The surface this nanobody covers is a patch of strands and neighboring loops on an SSI family serine proteinase inhibitor from Planosporangium, where hydrophobic side chains lie beside polar and charged ones.

The target sequence: MTAPSAATLSAARTTLLLTAARGEDGDRVDRTAVLTCAPAGGTHPAASQACGELSSVAGEVAALSEGSGSCILMYDPVTVTLRGWWQGEEKYFRATYSNSCVLHRQTHAVFDF

The starting nanobody: QVQLVESGGGSVQAGGSLRLSCAASGYTLSNKFTGWFRQAPGKEREGVAALFWLFSFTYYADSVKGRFTVSLDNAKNTVYLQMNSLKPEDTALYYCAAPARGIIQVGGADGYDYWGQGTQVTVSA

Predicted structure:
């Protein structure tokens, strides 16, 4: 028999910093949100929905299912990052999308701030 | 009562270095955004750097990238702006700022509620 680990008893926190930057270079960040889950909160305007979507993929943004709808084929890139902790594990995600329509189709509410 | 106090300003010749400090009281810098801003005479205030220490997030304006570095001493609750390779166009009154609660616009002053009094940096040719 093993005792529960201190990390398990301390709570597996989820607290993330989300950023969006115009262009392919993530250095010109113009939007940010702090997202917490369980409970949902932070500065994210749709925290409950974003938390639910991330939970469906265990915090792996790349695993989100592509949404429906079509996007115009205009190259106006946006680069996003997610960093922090998902249920106690450090997470980092970075991707560049060809435009904001594609970003929304791929990431739903997560980067919709 | 939140207070932000800048120090470390002064005069230096072009090519020189200065380190600005922003000590906070009544406010924990490590788990919130902190921004550095500057305002030259006759110009609008501009954001030069931002830090969210907890998340290892930094931002730098294009005009200072590669020359300025932001950091935090968590034990002293003090954020720094290391300014290297200074140019006359860096001459300005420098401020640190922090949000009360909400979203900030990185690179802009929106969302920053607490401001220091400023420290003057003058770079001579």
């Amino acid at each position: 028999m093993t005792a529960p680990s201190a990390a398990t008893l301390s709570a597996a926190r989820t607290t993330l910093l989300l950023t969006a930057a115009r262009g392919e270079d993530g250095d010109r960040v113009d939007r940010t949100a702090v997202l917490t889950c369980a409970p949902a909160g932070g500065t994210h305007p749709a925290a409950s929905q974003a938390c639910g979507e991330l939970s469906s993929v265990a915090g792996e943004v790349a695993a989100l299912s592509e949404g429906s709808g079509s996007c115009i084929l205009m190259y106006d890139p946006v680069t996003v990052t997610l960093r922090g902790w998902w249920q106690g594990e450090e997470k980092y995600f970075r991707a560049t999308y060809s435009n904001s329509c594609v970003l929304h189709r791929q990431t739903h509410a997560v980067f919709d701030f | 009562q939140v207070q932000l106090v800048e120090s470390g300003g002064g005069s230096v010749q072009a090519g020189g270095s200065l380190r600005l400090s922003c000590a906070a009281s009544g406010y924990t810098l490590s788990n919130k955004f902190t921004g550095w801003f500057r305002q030259a005479p006759g110009k609008e205030r501009e954001g030069v750097a931002a830090l969210f220490w907890l998340f290892s997030f930094t931002y730098y304006a294009d005009s200072v990238k590669g020359r300025f570095t932001v950091s935090l001493d968590n034990a002293k609750n003090t954020v720094y702006l290391q300014m290297n390779s200074l140019k006359p166009e860096d001459t300005a009154l420098y401020y640190c700022a922090a949000p009360a609660r909400g979203i900030i616009q990185v690179g802009g002053a929106d969302g920053y509620d607490y401001w220091g009094q400023g420290t003057q940096v003058t770079v001579s040719a």

Numbering runs sequentially along each chain, with no antibody scheme. Structures and outcomes are all computed rather than measured, with each effect coming from a comparison of predicted interfaces. Every step mutates the running best, initially the starting nanobody.

Suppose there is budget only for variants that improve binding. Does lysine in place of Tyr59 qualify? It doesn't; predicted binding goes down. This CDR2 tyrosine only grazes the target's Asp27 and Arg28, and the lysine variant has no reliable placement. Such light contacts don't explain the drop.

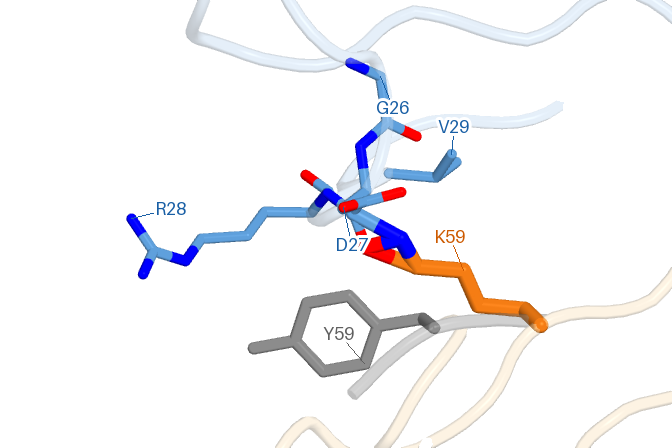
Lysine in place of Tyr59 near the target's Asp27 and Arg28, with the old side chain gray, the new one orange and target residues blue. Each close-up shows one of several predicted models, with close polar atoms joined by dashes; a bond that most other predictions lack is treated as absent in the text.

Do leucine in place of Phe55 and isoleucine in place of Gly102 reduce affinity? Yes, predicted affinity decreases, and the binding position becomes uncertain. Phe55 in CDR2 nestles against the target's Thr15, Leu16, Leu17, Arg83, Gly84 and Trp85, while Gly102 in CDR3 just brushes its Thr43. Lost aromatic surface or added bulk could be responsible.

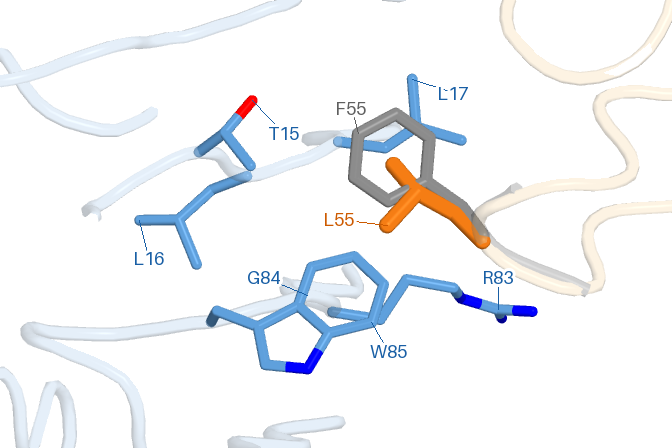
Leucine in place of Phe55, overlaid on the earlier pose, with the target's Leu17, Arg83 and Trp85.

Is the variant with tyrosine in place of Phe52 and phenylalanine in place of Tyr59 a poorer binder than the running best? No, it is predicted to be about equivalent. Tyr52 in CDR2 keeps the old ring's contacts with the target's Leu17 and Val34, and Phe59 still skims its Asp27. Both positions stay aromatic, which may be why little changes. Neither mutation is kept.

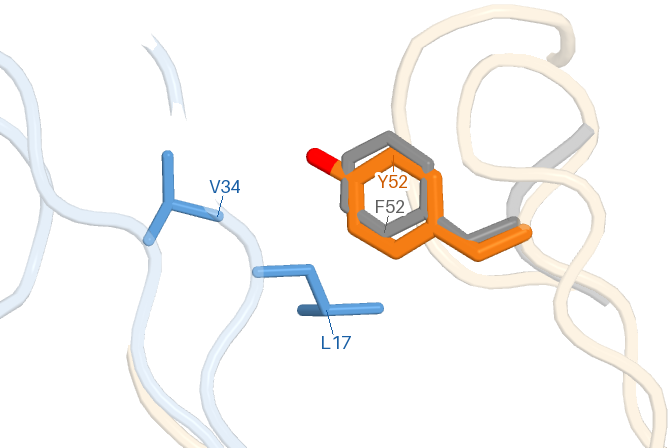
Tyrosine in place of Phe52 beside the target's Leu17 and Val34.

Would glycine in place of Ile103 qualify as an improvement? It wouldn't; modelled binding falls. The CDR3 isoleucine rests on the target's Thr43, whereas the glycine variant finds no convincing pose. Removing the side chain probably costs that contact and loosens the loop.

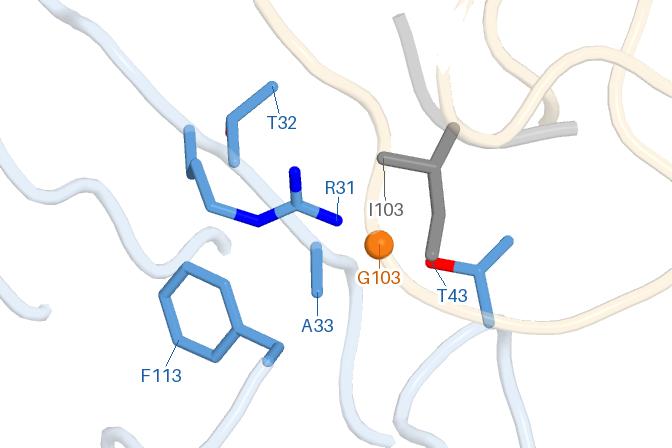
Glycine in place of Ile103 near the target's Thr32, Ala33 and Thr43.

Do alanine in place of Gly102 and asparagine in place of Ile103 lower affinity? No, predicted affinity rises sharply, and this becomes the running best. Where isoleucine simply leaned on the target's Thr43, Asn103 hydrogen-bonds to it, and also rests against the target's Thr32 and bonds to its backbone. The binder's Val106 gains a backbone hydrogen bond with the target's Val29. An amide suits these polar partners, but Ala102, despite making no lasting contact, might help by stiffening the loop, so the credit stays shared.

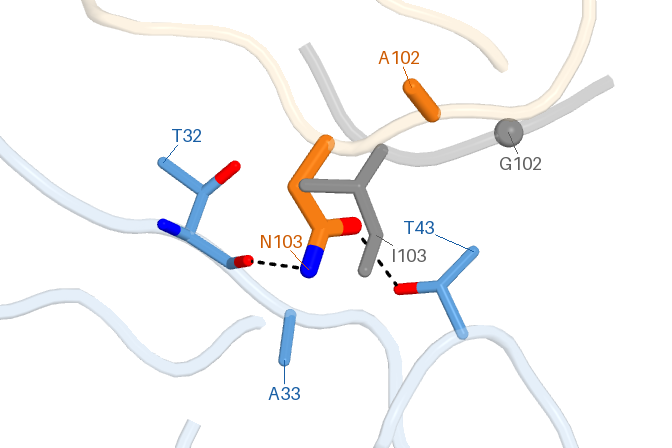
Asparagine in place of Ile103 and alanine in place of Gly102, with the target's Thr32, Ala33 and Thr43.

Does tryptophan in place of Phe55 make a poorer binder than the running best? Yes, a far poorer one in the prediction, with no dependable pose. Phenylalanine sits between the target's Thr15 to Leu17 and Arg83 to Trp85 stretches, a space that may be too snug for a double ring.

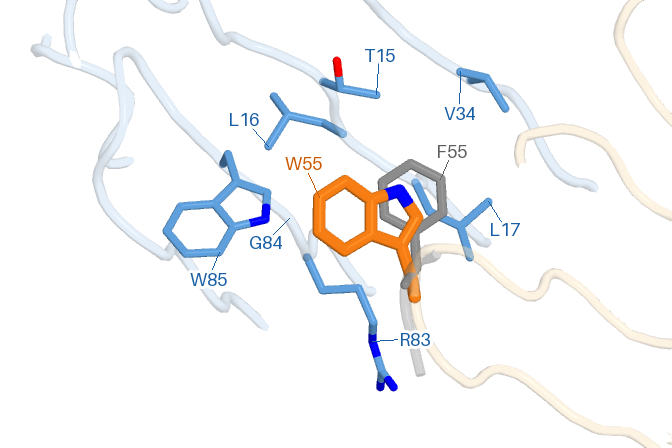
Tryptophan in place of Phe55 among the target's Leu17, Val34, Arg83 and Trp85.

If only gains in binding count, do methionine in place of Phe33 and glutamine in place of Phe57 make the cut? They don't; predicted binding drops steeply. Phe33 in CDR1 touches the target's Leu17 and Thr32, and Phe57 in CDR2 covers its Leu17 and Val29. With both rings gone the variant cannot be placed reliably, though this step cannot apportion the loss.

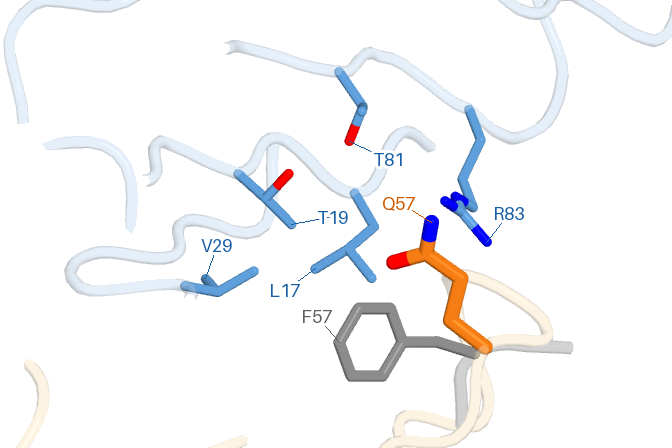
Glutamine in place of Phe57, overlaid on the earlier pose, with the target's Leu17, Thr19 and Val29.

Do tryptophan in place of Phe33 and tyrosine in place of Phe55 weaken affinity? Yes, computed affinity is much lower, and the pose is unresolved. Both original rings press on the target's Leu17, and both replacements are larger and add a polar group. Either could be hard to accommodate.

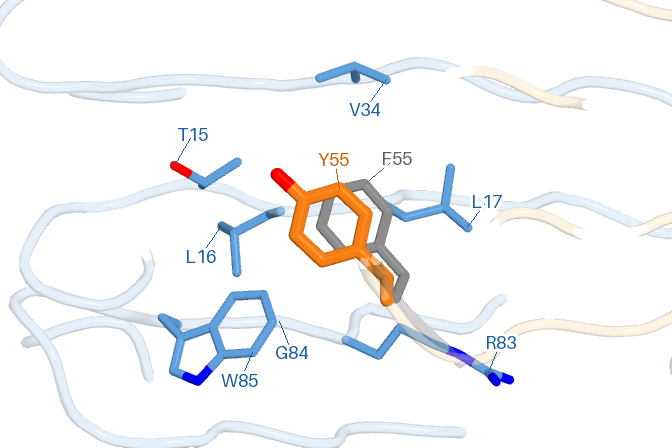
Tyrosine in place of Phe55, overlaid on the earlier pose, with the target's Leu17, Arg83 and Trp85.

Is the variant with phenylalanine in place of Val106 a poorer binder? Yes, it is expected to be far poorer, and it has no settled position. This CDR3 valine lies against the target's Val29, with their backbones hydrogen-bonded. A bulky ring may not fit at such close range.

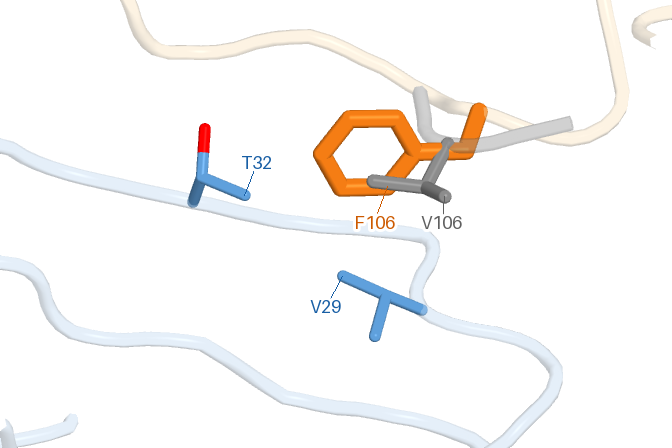
Phenylalanine in place of Val106 near the target's Val29 and Thr32.

On a budget reserved for better binders, does isoleucine in place of Phe33 earn a place? It doesn't; predicted binding falls a long way. Isoleucine fails to hold the ring's contacts with the target's Leu17 and Thr32, and the nanobody shifts. Its Leu54 and Phe57 pick up the target's Leu9 and Thr19, respectively, but its Asn103 and Val106 lose their hydrogen bonds. The ring seems to keep CDR3 aligned in a way that hydrophobicity alone does not.

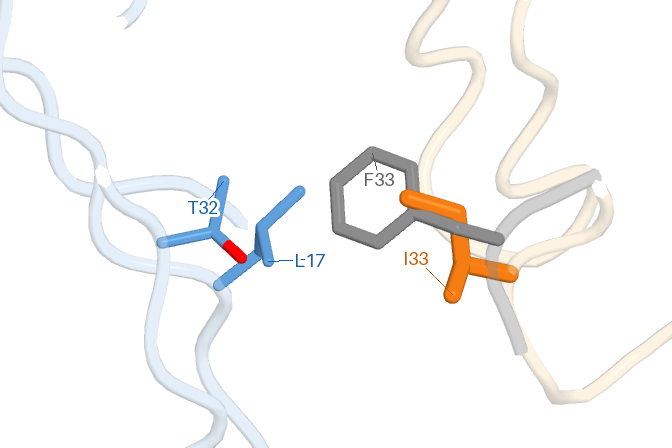
Isoleucine in place of Phe33 with the target's Leu17 and Thr32.

Do glycine in place of Phe33 and valine in place of Phe57 reduce affinity? Yes, modelled affinity decreases greatly, and no trustworthy pose emerges. Both side chains shrink, plausibly uncovering the target's Leu17, Val29 and Thr32, but their separate effects are unknown.

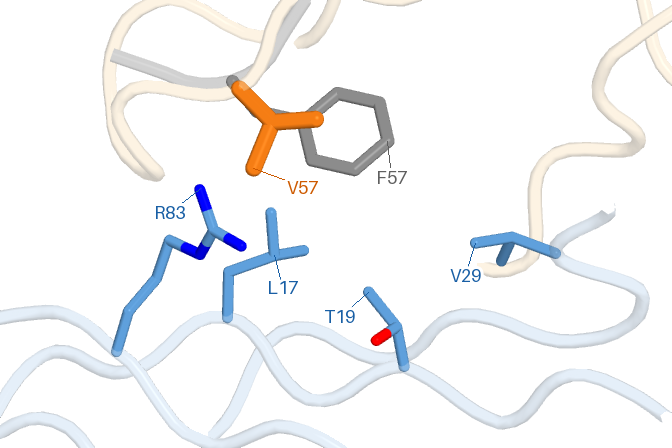
Valine in place of Phe57, overlaid on the earlier pose, with the target's Leu17, Thr19 and Val29.

Does glutamine in place of Phe57, on its own, give a poorer binder than the running best? Yes, much poorer by prediction, again without a clear pose. So this mutation needs no help from methionine at 33 to do damage. A flexible amide is probably a poor cover for the target's hydrophobic Leu17 and Val29.

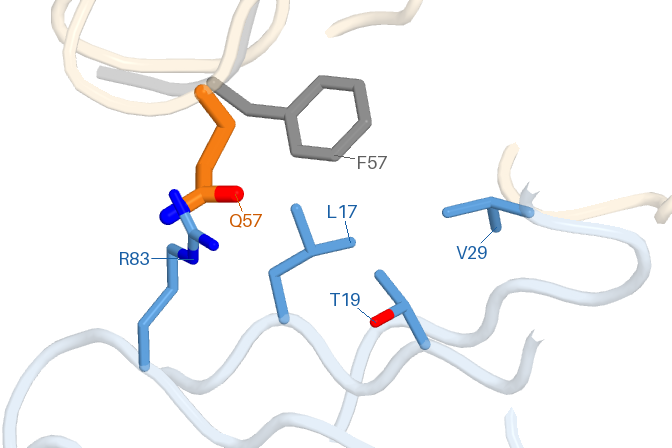
Glutamine in place of Phe57, overlaid on the earlier pose, beside the target's Leu17 and Val29.

Does proline in place of Val106 qualify as an improvement? It qualifies; predicted binding goes up, and proline joins the running best. Lacking a backbone NH, it gives up valine's hydrogen bond to the target's Val29, yet it touches Val29, Asp30 and Thr32. The binder's Phe57 now reaches the target's Thr19, and its Asn103 gains packing and a backbone hydrogen bond with the target's Thr43. A compact, rigid ring may seat the loop where phenylalanine seemed too large.

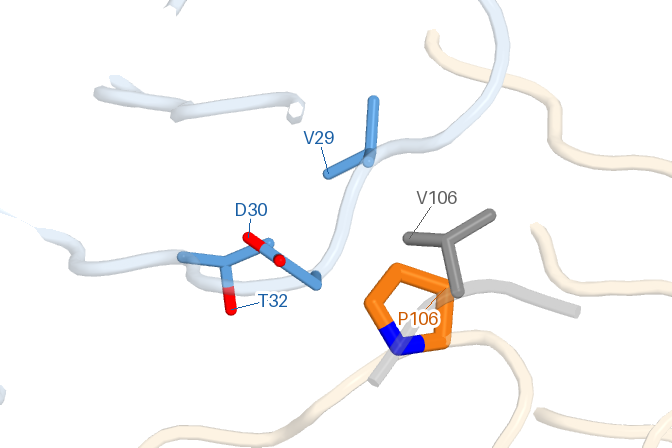
Proline in place of Val106 with the target's Val29, Asp30 and Thr32.

Does glutamate in place of Phe57 cost affinity? Yes, predicted affinity plunges, and the placement becomes unreliable. The ring spans the target's Leu17, Thr19 and Val29, and burying a charge on that largely nonpolar surface is likely expensive.

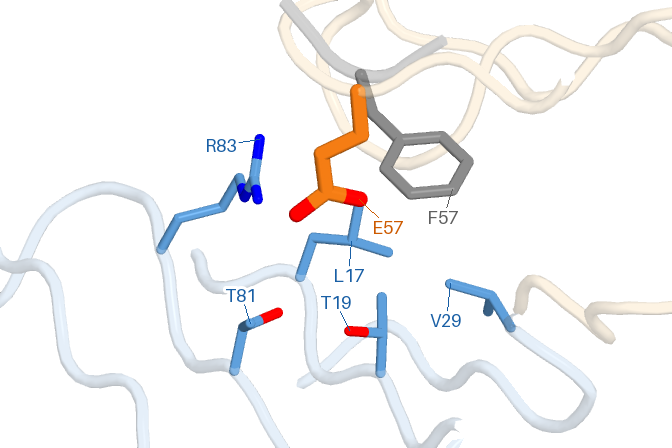
Glutamate in place of Phe57, overlaid on the earlier pose, with the target's Leu17, Thr19, Val29 and Arg83.

Is the variant with arginine in place of Ala100 and histidine in place of Gln105 a poorer binder? No, it is computed to be roughly equivalent. In CDR3, position 100 stays clear of the target either way, and histidine rests on the target's Asp30 as glutamine did. The binder's Asn103 loses its packing on the target's Thr32 and Ala33, apparently at little net cost. The running best stands.

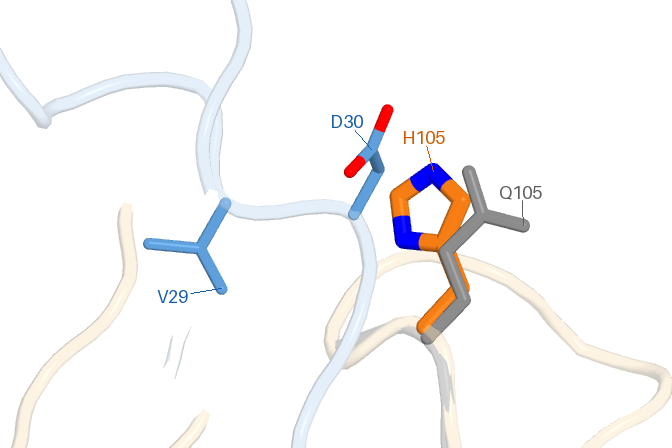
Histidine in place of Gln105 near the target's Val29 and Asp30.

With budget only for stronger binders, does glycine in place of Ile104 qualify? It doesn't; predicted binding declines. This CDR3 isoleucine hydrogen-bonds through its backbone to the target's Thr32. Glycine keeps a bond but loses the backbone-to-backbone pairing, while neighboring Asn103 loses its packing on the target's Thr32 and Ala33 and its bond to the Thr43 backbone. The branched side chain may hold the loop in shape.

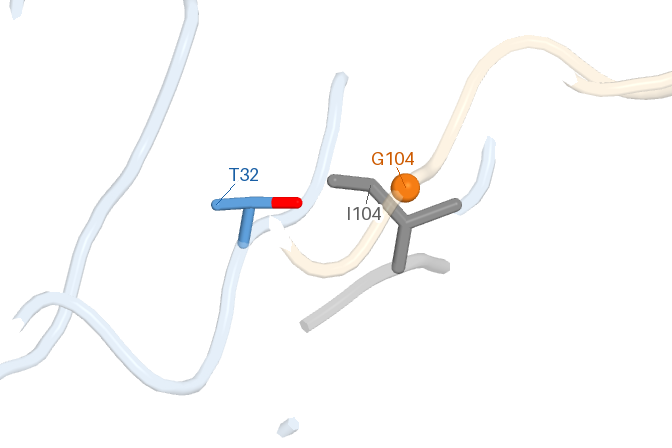
Glycine in place of Ile104 beside the target's Thr32.

The best design overall carries Ala102, Asn103 and Pro106. It is predicted to bind far better than the start, with moderate confidence in the interface.

Its sequence: QVQLVESGGGSVQAGGSLRLSCAASGYTLSNKFTGWFRQAPGKEREGVAALFWLFSFTYYADSVKGRFTVSLDNAKNTVYLQMNSLKPEDTALYYCAAPARANIQPGGADGYDYWGQGTQVTVSA

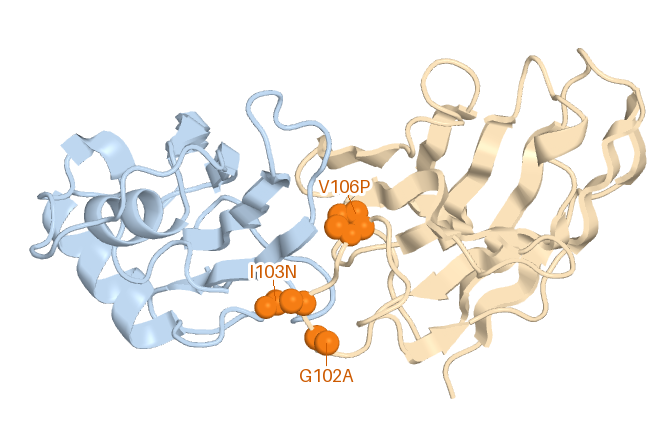
The final complex, with the target pale blue, the binder pale orange and side chains that differ from the start as orange spheres.

The predictions favor phenylalanine at binder positions 33, 55 and 57, clustered around the target's Leu17, with another aromatic ring at 52. In CDR3 they favor Asn103, paired with Ala102, for hydrogen bonding to the target's Thr43, Ile104 for backbone pairing with its Thr32, and compact Pro106 against its Val29, Asp30 and Thr32. Around this core, the binder's Leu54 meets the target's Trp85, and framework residues Asp62 and Lys65 form salt bridges with the target's Arg28 and Asp27, though none of these was varied.

The predictions disfavor isoleucine at binder position 33, extra bulk at 55 or 106, polar or charged replacements at 57, lysine at 59, and glycine at 103 or 104. They point to closely fitted rings over the target's hydrophobic patch and a firm, hydrogen-bonded loop alongside it.